User: The target is a DUF3052 family protein from Chloroflexota: MQDNRDVLEKLQFSPNSCVLVVGAPDSYLELLSAKHPDLQVSTTVPEGSSQFDAVQIFVRNRMDVLELSPGAPAVLKKHGILWFSFPRETSGRETDINNKEGWEPLLTAGWASTLHVDLDDLWTCLKFEYRHD

The starting antibody Fv, numbered sequentially along each chain, is: VH: QVQLVQSGAEVKKPGASVKVSCKASGYTFTTHAIHWVRQAPGQGLEWMGYIIPIDGYTSYHQNFKDRVTMTRDTSISTAYMELSRLRSDDTAVYYCARFVVSLIDFGLEAIWGQGTTVTVSS VL: DIVMSQSPSSLSASVGDRVTITCKSSQSLNDYEGGPVRLAWYQQKPGKSPKLLIYWASNRASGVPDRFSGSGSGTDFTLTISSLQPEDFATYYCQQLLKGYTFGQGTKLEIK

Predicted structure:
Amino acid sequence: MQDNRDVLEKLQFSPNSCVLVVGAPDSYLELLSAKHPDLQVSTTVPEGSSQFDAVQIFVRNRMDVLELSPGAPAVLKKHGILWFSFPRETSGRETDINNKEGWEPLLTAGWASTLHVDLDDLWTCLKFEYRHD
Amino acid sequence: QVQLVQSGAEVKKPGASVKVSCKASGYTFTTHAIHWVRQAPGQGLEWMGYIIPIDGYTSYHQNFKDRVTMTRDTSISTAYMELSRLRSDDTAVYYCARFVVSLIDFGLEAIWGQGTTVTVSS
Amino acid sequence: DIVMSQSPSSLSASVGDRVTITCKSSQSLNDYEGGPVRLAWYQQKPGKSPKLLIYWASNRASGVPDRFSGSGSGTDFTLTISSLQPEDFATYYCQQLLKGYTFGQGTKLEIK
């Protein structure tokens, strides 16, 4: 069964959220701009302190996860939403991560994956939540 | 603060092996890959491979995969690169490095070790 | 392997000059069509380790002066130094980070 829900519903963004989107394809950013103009989308962190309602990071492989994961939590508001988008197994792209493997940098830092949704034909997403124990 | 400190210079004969160490400090060692790059005298930078310290995963450039072994010891925050069957054209400065490519300002920067000179001569 | 070719191999310029260094890759450095460009630029001074200047083709690394800028996509990339300073004497390298982490052969910049 294909998931045809709108991207905001899939990713649980509010329509007027302040979101950081890192490494995304231009087509995804264009989709967000066209369909959800009330989203406040940033692709870089401005100088000074910034905090976002959600952060979505596109990664190709384990190296991208390793390099990008330490800083992503630092710009999230308390209880903000963290997503990592990565190639679907059916995309034909070579990768060393999947829905279970390659996430050790986040897991070791106290994050756990809590939701897995397909974004489109090429990309799928894992939601991470910080465990305070 | 954040630094990578490498072992000292080595002189080797052809056919020997060399093992260079790279000790990390000022950050959590397991959260970043360690890359190895060499530079022969008067030549450019040549990427050799990387290791991911948390699980020991390695990826080697095809020119080195038959002769290089990259390892780490997480208890002392140290990565190692061993190159075997040395030839005179392996004479170079060997660097360890942490590459950082980020659109998010984490205070994380690319950090290079000071380099280890390996001389291979008959 | 993705081959990285820099030009020129060396150049001489005066303080205050605008300098451009080019880098060509054997294949596109975009992750995918419309994706991020996986190219970095480094500066290396004699006897020192390399220093990152530019990442993702055009983003200036922390602490790098505004006179350094990068541009390009696909296979053609440029590093520009808008007004040379005496401390810019160095060798400059491009690096692809798409598939492997290979470097260009370097461009030596000499200040007259």
């Amino acid at each position: 069964m294909q998931d045809n829900r709108d991207v905001l519903e899939k990713l649980q963004f509010s329509p007027n959220s302040c979101v950081l989107v890192v490494g995304a394809p231009d087509s995804y950013l264009e989709l967000l701009s066209a369909k959800h103009p009330d989203l406040q989308v940033s692709t870089t962190v401005p100088e000074g302190s910034s905090q976002f309602d959600a952060v979505q990071i596109f990664v190709r492989n384990r190296m991208d996860v390793l390099e990008l994961s330490p800083g992503a939590p630092a710009v999230l508001k308390k209880h903000g939403i963290l997503w990592f988008s990565f190639p679907r197994e059916t995309s034909g792209r070579e990768t060393d991560i999947n829905n279970k493997e390659g996430w050790e940098p986040l897991l070791t830092a106290g994050w756990a994956s809590t939701l897995h949704v397909d974004l489109d034909d090429l990309w799928t997403c894992l939601k991470f939540e910080y465990r305070h124990d | 603060q954040v630094q990578l400190v490498q072992s000292g210079a080595e002189v080797k004969k052809p056919g020997a092996s060399v093992k260079v160490s790279c000790k990390a400090s000022g950050y959590t060692f397991t959260t970043h890959a360690i890359h190895w790059v060499r530079q022969a005298p008067g030549q450019g930078l040549e990427w050799m491979g990387y290791i991911i310290p948390i699980d020991g995963y390695t990826s080697y450039h095809q020119n080195f995969k038959d002769r290089v072994t990259m390892t780490r010891d997480t208890s002392i925050s140290t990565a190692y690169m061993e190159l075997s069957r040395l030839r005179s054209d392996d004479t170079a400065v060997y660097y360890c490095a942490r590459f950082v490519v980020s659109l998010i300002d984490f205070g994380l920067e690319a950090i290079w070790g000071q380099g280890t000179t390996v001389t291979v001569s008959s | 392997d993705i081959v990285m070719s820099q030009s020129p191999s060396s150049l001489s310029a005066s303080v205050g000059d605008r300098v451009t260094i080019t880098c060509k890759s054997s294949q596109s450095l975009n992750d995918y069509e419309g994706g991020p460009v996986r190219l970095a630029w480094y500066q290396q001074k004699p006897g020192k380790s390399p220093k990152l200047l530019i990442y993702w083709a055009s983003n200036r690394a922390s602490g790098v002066p505004d006179r350094f800028s990068g541009s390009g996509s696909g296979t053609d990339f440029t590093l520009t130094i808008s007004s040379l300073q005496p401390e810019d004497f160095a060798t400059y390298y491009c690096q692809q980070l798409l598939k492997g982490y290979t470097f260009g052969q370097g461009t030596k910049l000499e200040i007259k």

All structures and binding outcomes here are computed predictions, not laboratory measurements.

The first mutation is heavy Thr31 to Asn, at a CDR-H1 residue that grazes target Leu66. Does binding improve over the starting baseline?

Advisor: Yes, predicted binding improves, and this becomes the baseline. Asn31 rests against target Pro70, while heavy His32 and the backbone of heavy Ala33 gain hydrogen bonds to target Glu67. The whole loop seems to sit better.

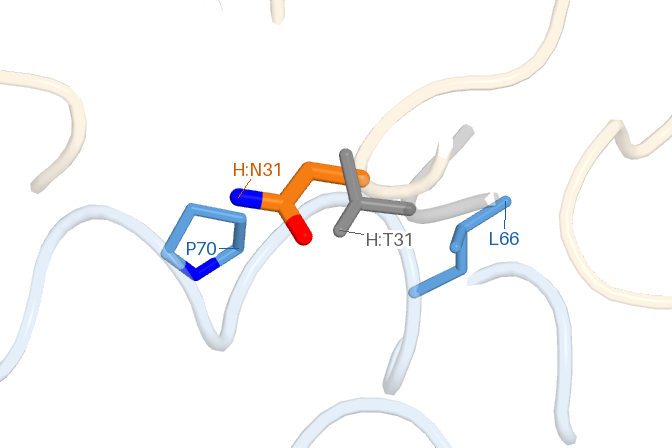
Heavy Thr31 (gray) to Asn (orange), with target Leu66 and Pro70 in blue. In every panel, a dashed line is a polar contact in that particular model; a bond that most other predictions lack is treated as absent in the text.

User: Next come heavy His32 to Met and heavy Tyr50 to Ile. The histidine bonds to target Glu67, and the CDR-H2 tyrosine contacts target Met63. Is binding better or worse?

Advisor: Neither; it looks about equal in the prediction, so the baseline stays. Ile50 still meets Met63, but the CDR-H1 hydrogen bonds to Glu67 disappear. Gains elsewhere, including a salt bridge from light Asp31 to target Arg93, may compensate.

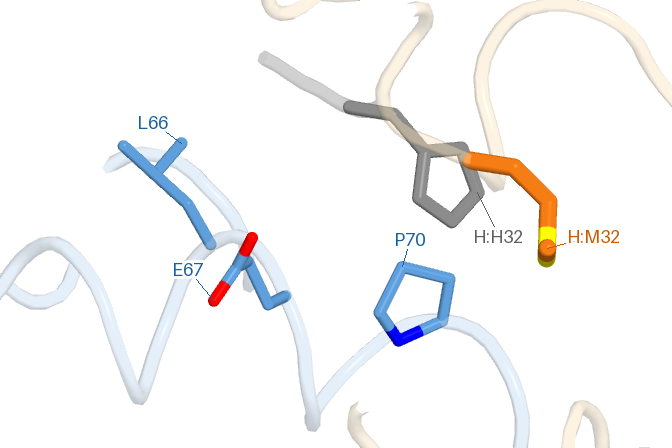
Heavy His32 to Met, with target Leu66, Glu67 and Pro70.

User: Heavy Ile54, in CDR-H2, lies against target Thr108. Would Ile54 to Ser bind more weakly or more strongly?

Advisor: Probably neither; the predictions are roughly equal, and the baseline holds. Serine only brushes target Leu66, suggesting that the hydrophobic contact with Thr108 contributes little.

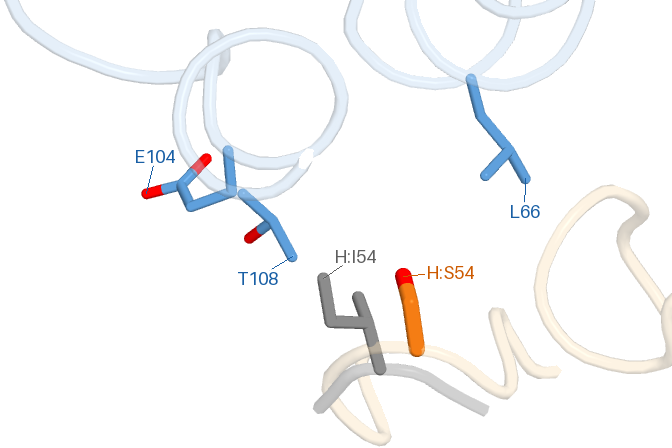
Heavy Ile54 to Ser, with target Leu66, Glu104 and Thr108.

User: Heavy His32 and Ala33 both bond to target Glu67, and the alanine also touches target Met63. Following His32 to Phe and Ala33 to Asp, how does the design compare?

Advisor: It is predicted to bind far worse and is dropped. The antibody cannot be placed reliably, so its contacts are unknown. Phenylalanine cannot reproduce histidine's hydrogen bond, and aspartate would put negative charge near Glu67, but their effects cannot be separated.

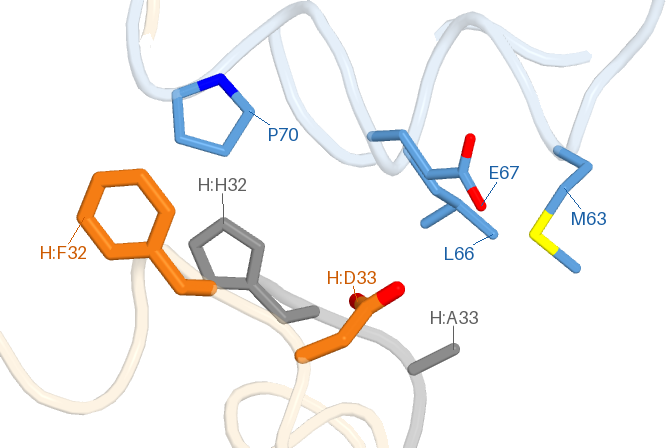
Heavy His32 to Phe and Ala33 to Asp, with target Met63, Leu66, Glu67 and Pro70.

User: In CDR-L1, light Asp31 forms a salt bridge with target Arg60, and light Pro36 contacts target Gly23. How should Asp31 to Glu with Pro36 to Asn rank?

Advisor: Level with the baseline in predicted binding, so neither is kept. Glu31 touches Arg60 without the salt bridge, and Asn36 only skims Gly23. The interface apparently tolerates this loosening.

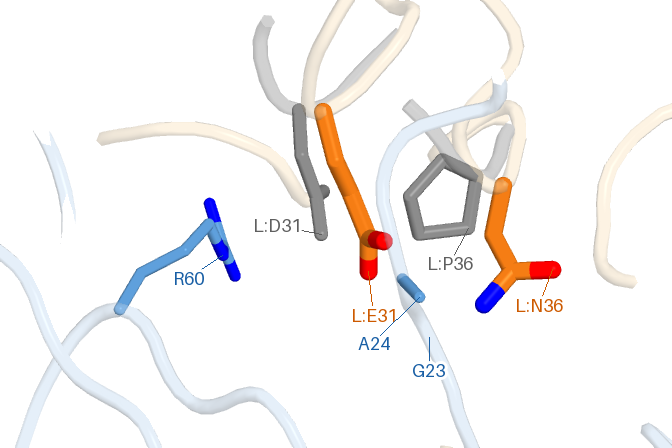
Light Asp31 to Glu and Pro36 to Asn, with target Gly23, Ala24 and Arg60.

User: Heavy Ile52 in CDR-H2 touches target Leu66, and light Gly34 shares a backbone hydrogen bond with target Asp26. Would Ile52 to Tyr plus Gly34 to Met bind better or worse?

Advisor: Worse, by prediction, so the baseline stands. Tyr52 keeps Leu66 and adds target Pro105. Met34 loses the Asp26 bond and lies against target Pro87, Arg93, Leu122 and Trp123. Replacing flexible glycine may displace CDR-L1, though either mutation could be responsible.

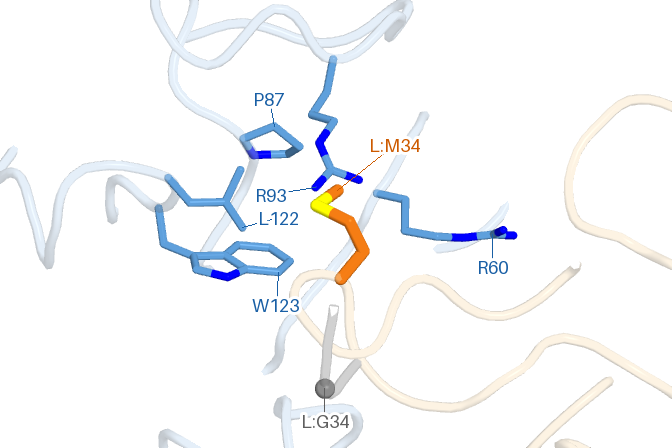
Light Gly34 to Met, the old binder overlaid on the new pose, with target Pro87, Arg93, Leu122 and Trp123.

User: Heavy Ala33 contacts target Met63 and Glu67, while light Tyr101 in CDR-L3 just grazes Met63. Does Ala33 to Met with Tyr101 to Met improve binding?

Advisor: No, predicted binding declines, and both are discarded. Heavy Met33 reaches target Met63 and Leu66, but its loop loses the hydrogen bonds to Glu67. Light Met101 makes no lasting contact. One plausible cause is that the larger residue at heavy 33 crowds CDR-H1 away from the target helix.

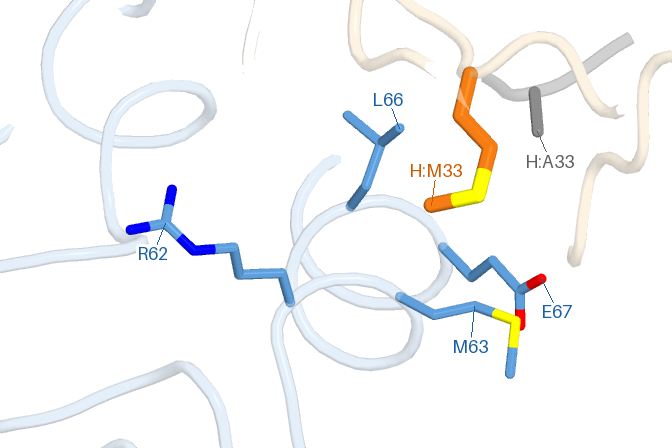
Heavy Ala33 to Met, with target Arg62, Met63, Leu66 and Glu67.

User: Light Ser62, in CDR-L2, has no stable contact with the target. Does Ser62 to Gly leave binding better or worse?

Advisor: Neither; computed binding is about equal, and serine stays. Glycine does not engage the target either, as expected for a position outside the interface.

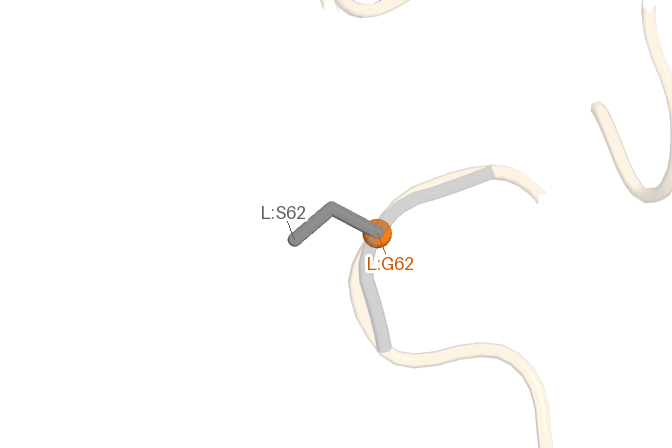
Light Ser62 to Gly, the old binder overlaid on the new pose, with no target residue near enough to draw.

User: Heavy Ser102 in CDR-H3 has no consistent partner, and light Asp31 pairs with target Arg60 while sitting near the like-charged target Asp64. Would Ser102 to Gln with Asp31 to Glu be weaker or stronger?

Advisor: Stronger, the prediction says, and both join the baseline. Gln102 only brushes target Leu68, but heavy Leu103 gains target Ile57 and Gly71, and heavy Ile104 trades some packing for a backbone hydrogen bond with target Val45. Glu31 keeps the salt bridge without the close approach to Asp64. A reseated CDR-H3, reduced repulsion or both could explain the gain.

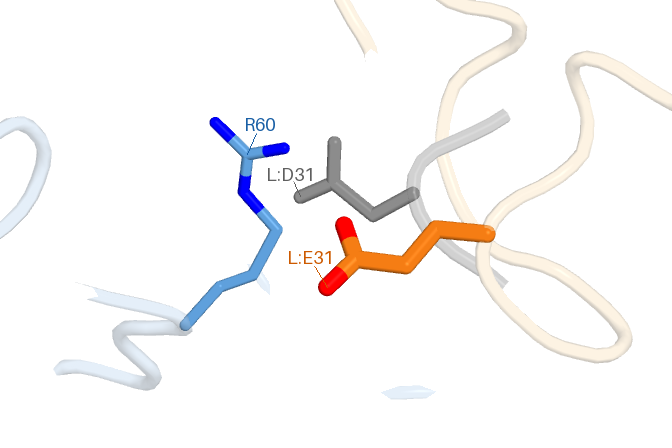
Light Asp31 to Glu, with target Arg60.

User: Heavy Ile104 now rests on target Val45 and bonds to its backbone. Following Ile104 to Lys, how does binding compare?

Advisor: The design is predicted to bind better and becomes the baseline. Lysine makes the same interactions with Val45, so the contacts do not explain the improvement.

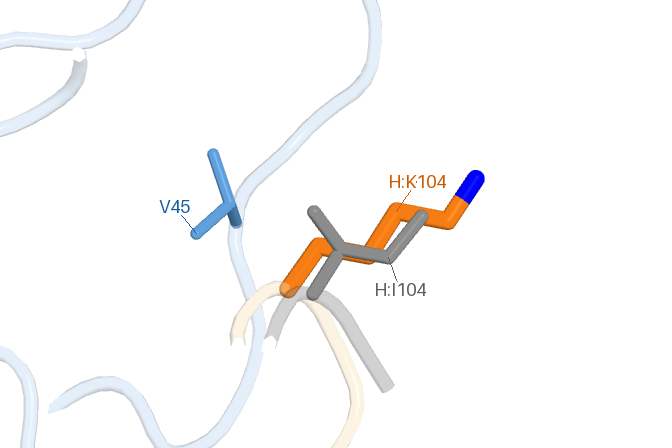
Heavy Ile104 to Lys, with target Val45.

User: Heavy Leu103 nestles among target Val22, Ile57 and Gly71. Light Tyr32 bonds to the backbone of target Gly23 and touches target Pro25, Arg93 and Trp123. Where does Leu103 to Lys with Tyr32 to Phe rank?

Advisor: Far below the baseline in predicted binding, so it is set aside. No dependable arrangement of the complex emerges. Lysine would bring charge into a hydrophobic patch, and phenylalanine lacks tyrosine's hydrogen-bonding hydroxyl; either could be costly.

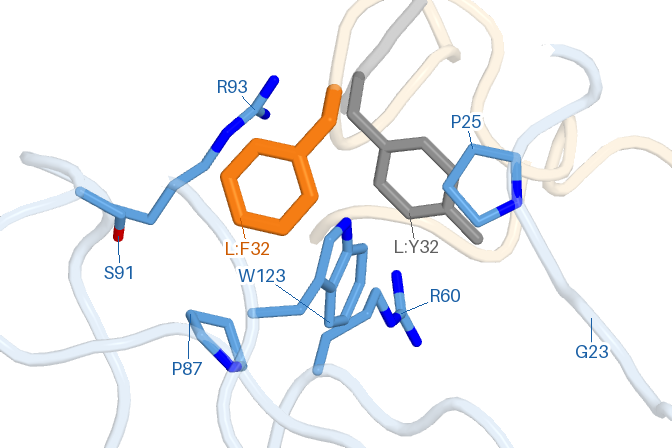
Light Tyr32 to Phe, with target residues including Gly23, Pro25, Arg93 and Trp123.

User: Heavy Phe106 in CDR-H3 contacts target Val22, Gly23 and Leu68, while light Glu33 scarcely reaches target Pro25. Would Phe106 to Met with Glu33 to Pro bind better or worse?

Advisor: Better in the prediction, and both carry forward. Met106 retains Val22 and Leu68, while the backbones of light Pro33 and Gly34 gain hydrogen bonds to target Asp26. Proline may hold CDR-L1 in a suitable shape, though methionine's flexible fit could also contribute.

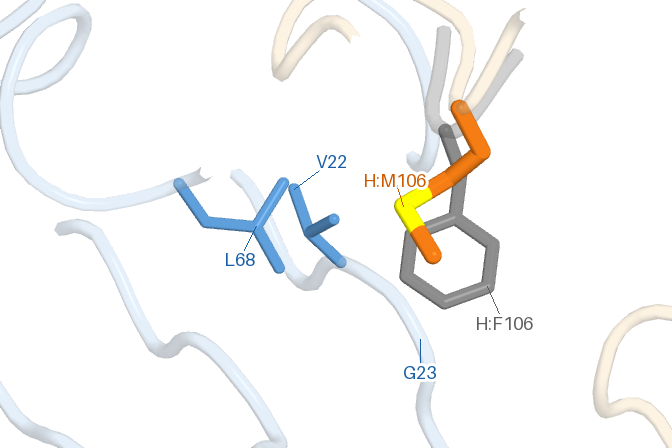
Heavy Phe106 to Met, with target Val22, Gly23 and Leu68.

User: Light Gly34 bonds to target Asp26, and light Leu97 in CDR-L3 lightly touches target Arg60. Does Gly34 to Tyr with Leu97 to Ile improve binding?

Advisor: No, modelled binding declines, and the baseline remains. Ile97 still only grazes Arg60. Tyr34 leans on Asp26, but CDR-L1 loses its hydrogen bonds to target Asp26 and Gly23. This again suggests that bulk at light 34 disturbs the loop, although no design tests that alone.

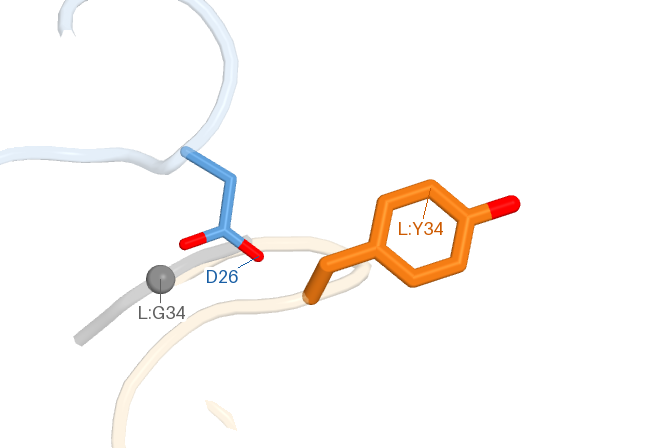
Light Gly34 to Tyr, the old binder overlaid on the new pose, with target Asp26.

User: Heavy Leu103 sits against target Val22, Ile57, Leu68 and Gly71, and light Glu31 pairs with target Arg60. Do Leu103 to Tyr and Glu31 to Arg leave binding better or worse?

Advisor: Far worse, as computed, so neither is kept. Tyr103 leaves Val22 and Ile57 for target Val45 and Ala72. Arg31 gains a salt bridge to target Asp64 and hydrogen bonds to the target backbone, but places positive charge beside Arg60, and its loop loses the bonds to target Asp26. Repulsion, a poorer hydrophobic fit or both probably outweigh the new contacts.

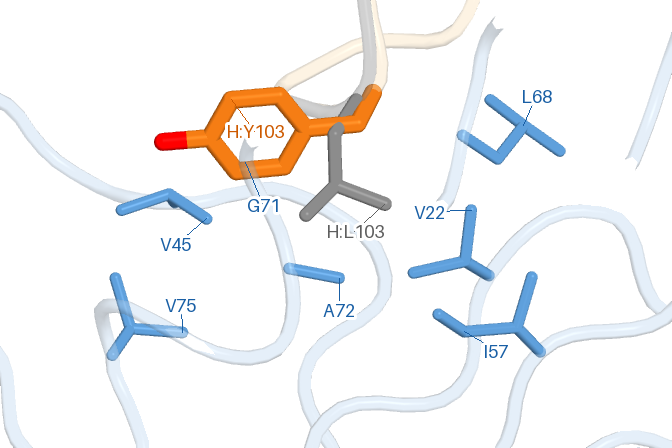
Heavy Leu103 to Tyr, with target residues including Val22, Val45, Ile57 and Leu68.

User: Heavy Ile52 touches target Leu66. Would Ile52 to Phe bind more weakly or more strongly?

Advisor: It is expected to bind more strongly and becomes the baseline. The ring spans target Arg62, Met63 and Leu66. Heavy Ala33 regains its backbone bond to target Glu67, and light Tyr101 settles against Met63. A broad aromatic face likely covers this helix better, which hints that the earlier decline with tyrosine here owes more to light Gly34 to Met.

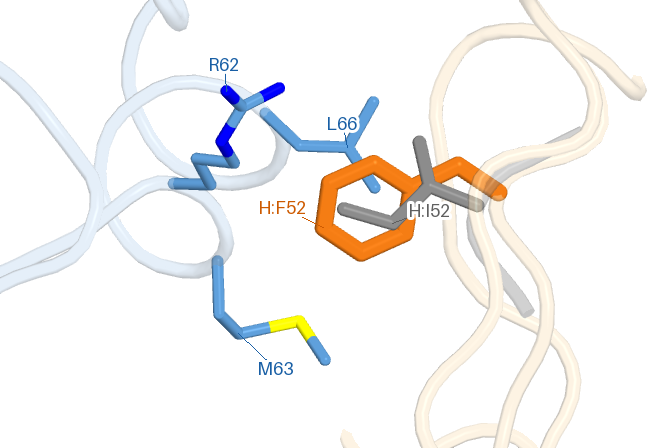
Heavy Ile52 to Phe, with target Arg62, Met63 and Leu66.

User: Heavy Ile54 now contacts target Pro105 and Thr108. How should Ile54 to Val rank?

Advisor: Level with the baseline in predicted binding, so isoleucine stays. The shorter valine keeps Thr108 and loses Pro105. Like serine, it suggests that packing here is dispensable.

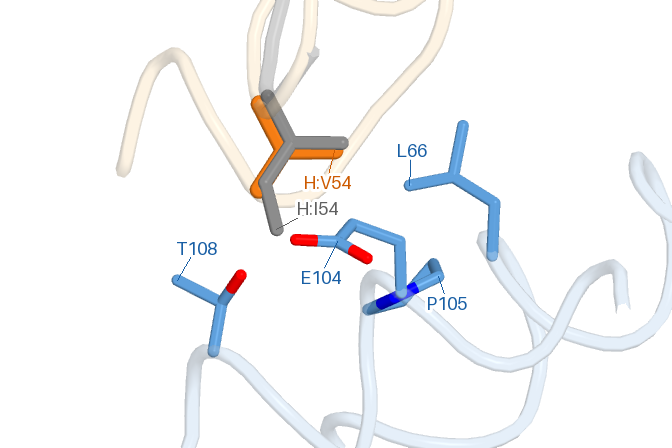
Heavy Ile54 to Val, with target Leu66, Glu104, Pro105 and Thr108.

User: Which design is best overall?

Advisor: The one combining heavy Thr31 to Asn, Ile52 to Phe, Ser102 to Gln, Ile104 to Lys and Phe106 to Met with light Asp31 to Glu and Glu33 to Pro. It is predicted to bind far better than the start, with a confidently modelled interface.

Its sequence is: VH: QVQLVQSGAEVKKPGASVKVSCKASGYTFTNHAIHWVRQAPGQGLEWMGYIFPIDGYTSYHQNFKDRVTMTRDTSISTAYMELSRLRSDDTAVYYCARFVVQLKDMGLEAIWGQGTTVTVSS VL: DIVMSQSPSSLSASVGDRVTITCKSSQSLNEYPGGPVRLAWYQQKPGKSPKLLIYWASNRASGVPDRFSGSGSGTDFTLTISSLQPEDFATYYCQQLLKGYTFGQGTKLEIK

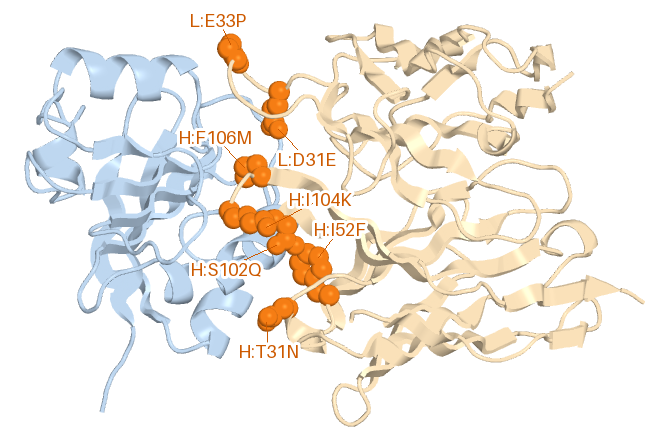
The final complex, with the target pale blue, the binder pale orange and side chains that differ from the start as orange spheres.

User: What does this target want from a binder?

Advisor: The predictions favor aliphatic side chains, leucine at heavy 103 and methionine at heavy 106, on the hydrophobic patch formed by target Val22, Ile57 and Leu68. Along the helical stretch from target Arg62 to Pro70, they favor aromatic heavy Phe52, polar heavy Asn31 and small heavy Ala33. In the light chain, they favor an acidic residue at 31 facing target Arg60, Tyr32 bonding to target Gly23, and Pro33 and Gly34 offering their backbones to target Asp26. Heavy 104 does better with lysine than isoleucine, while heavy 54 tolerates smaller residues.

Judging from paired mutations only, the predictions argue against charge or bulk at heavy 33, charge or an aromatic ring at heavy 103, positive charge at light 31, removing the hydroxyl at light 32, and large side chains at light 34.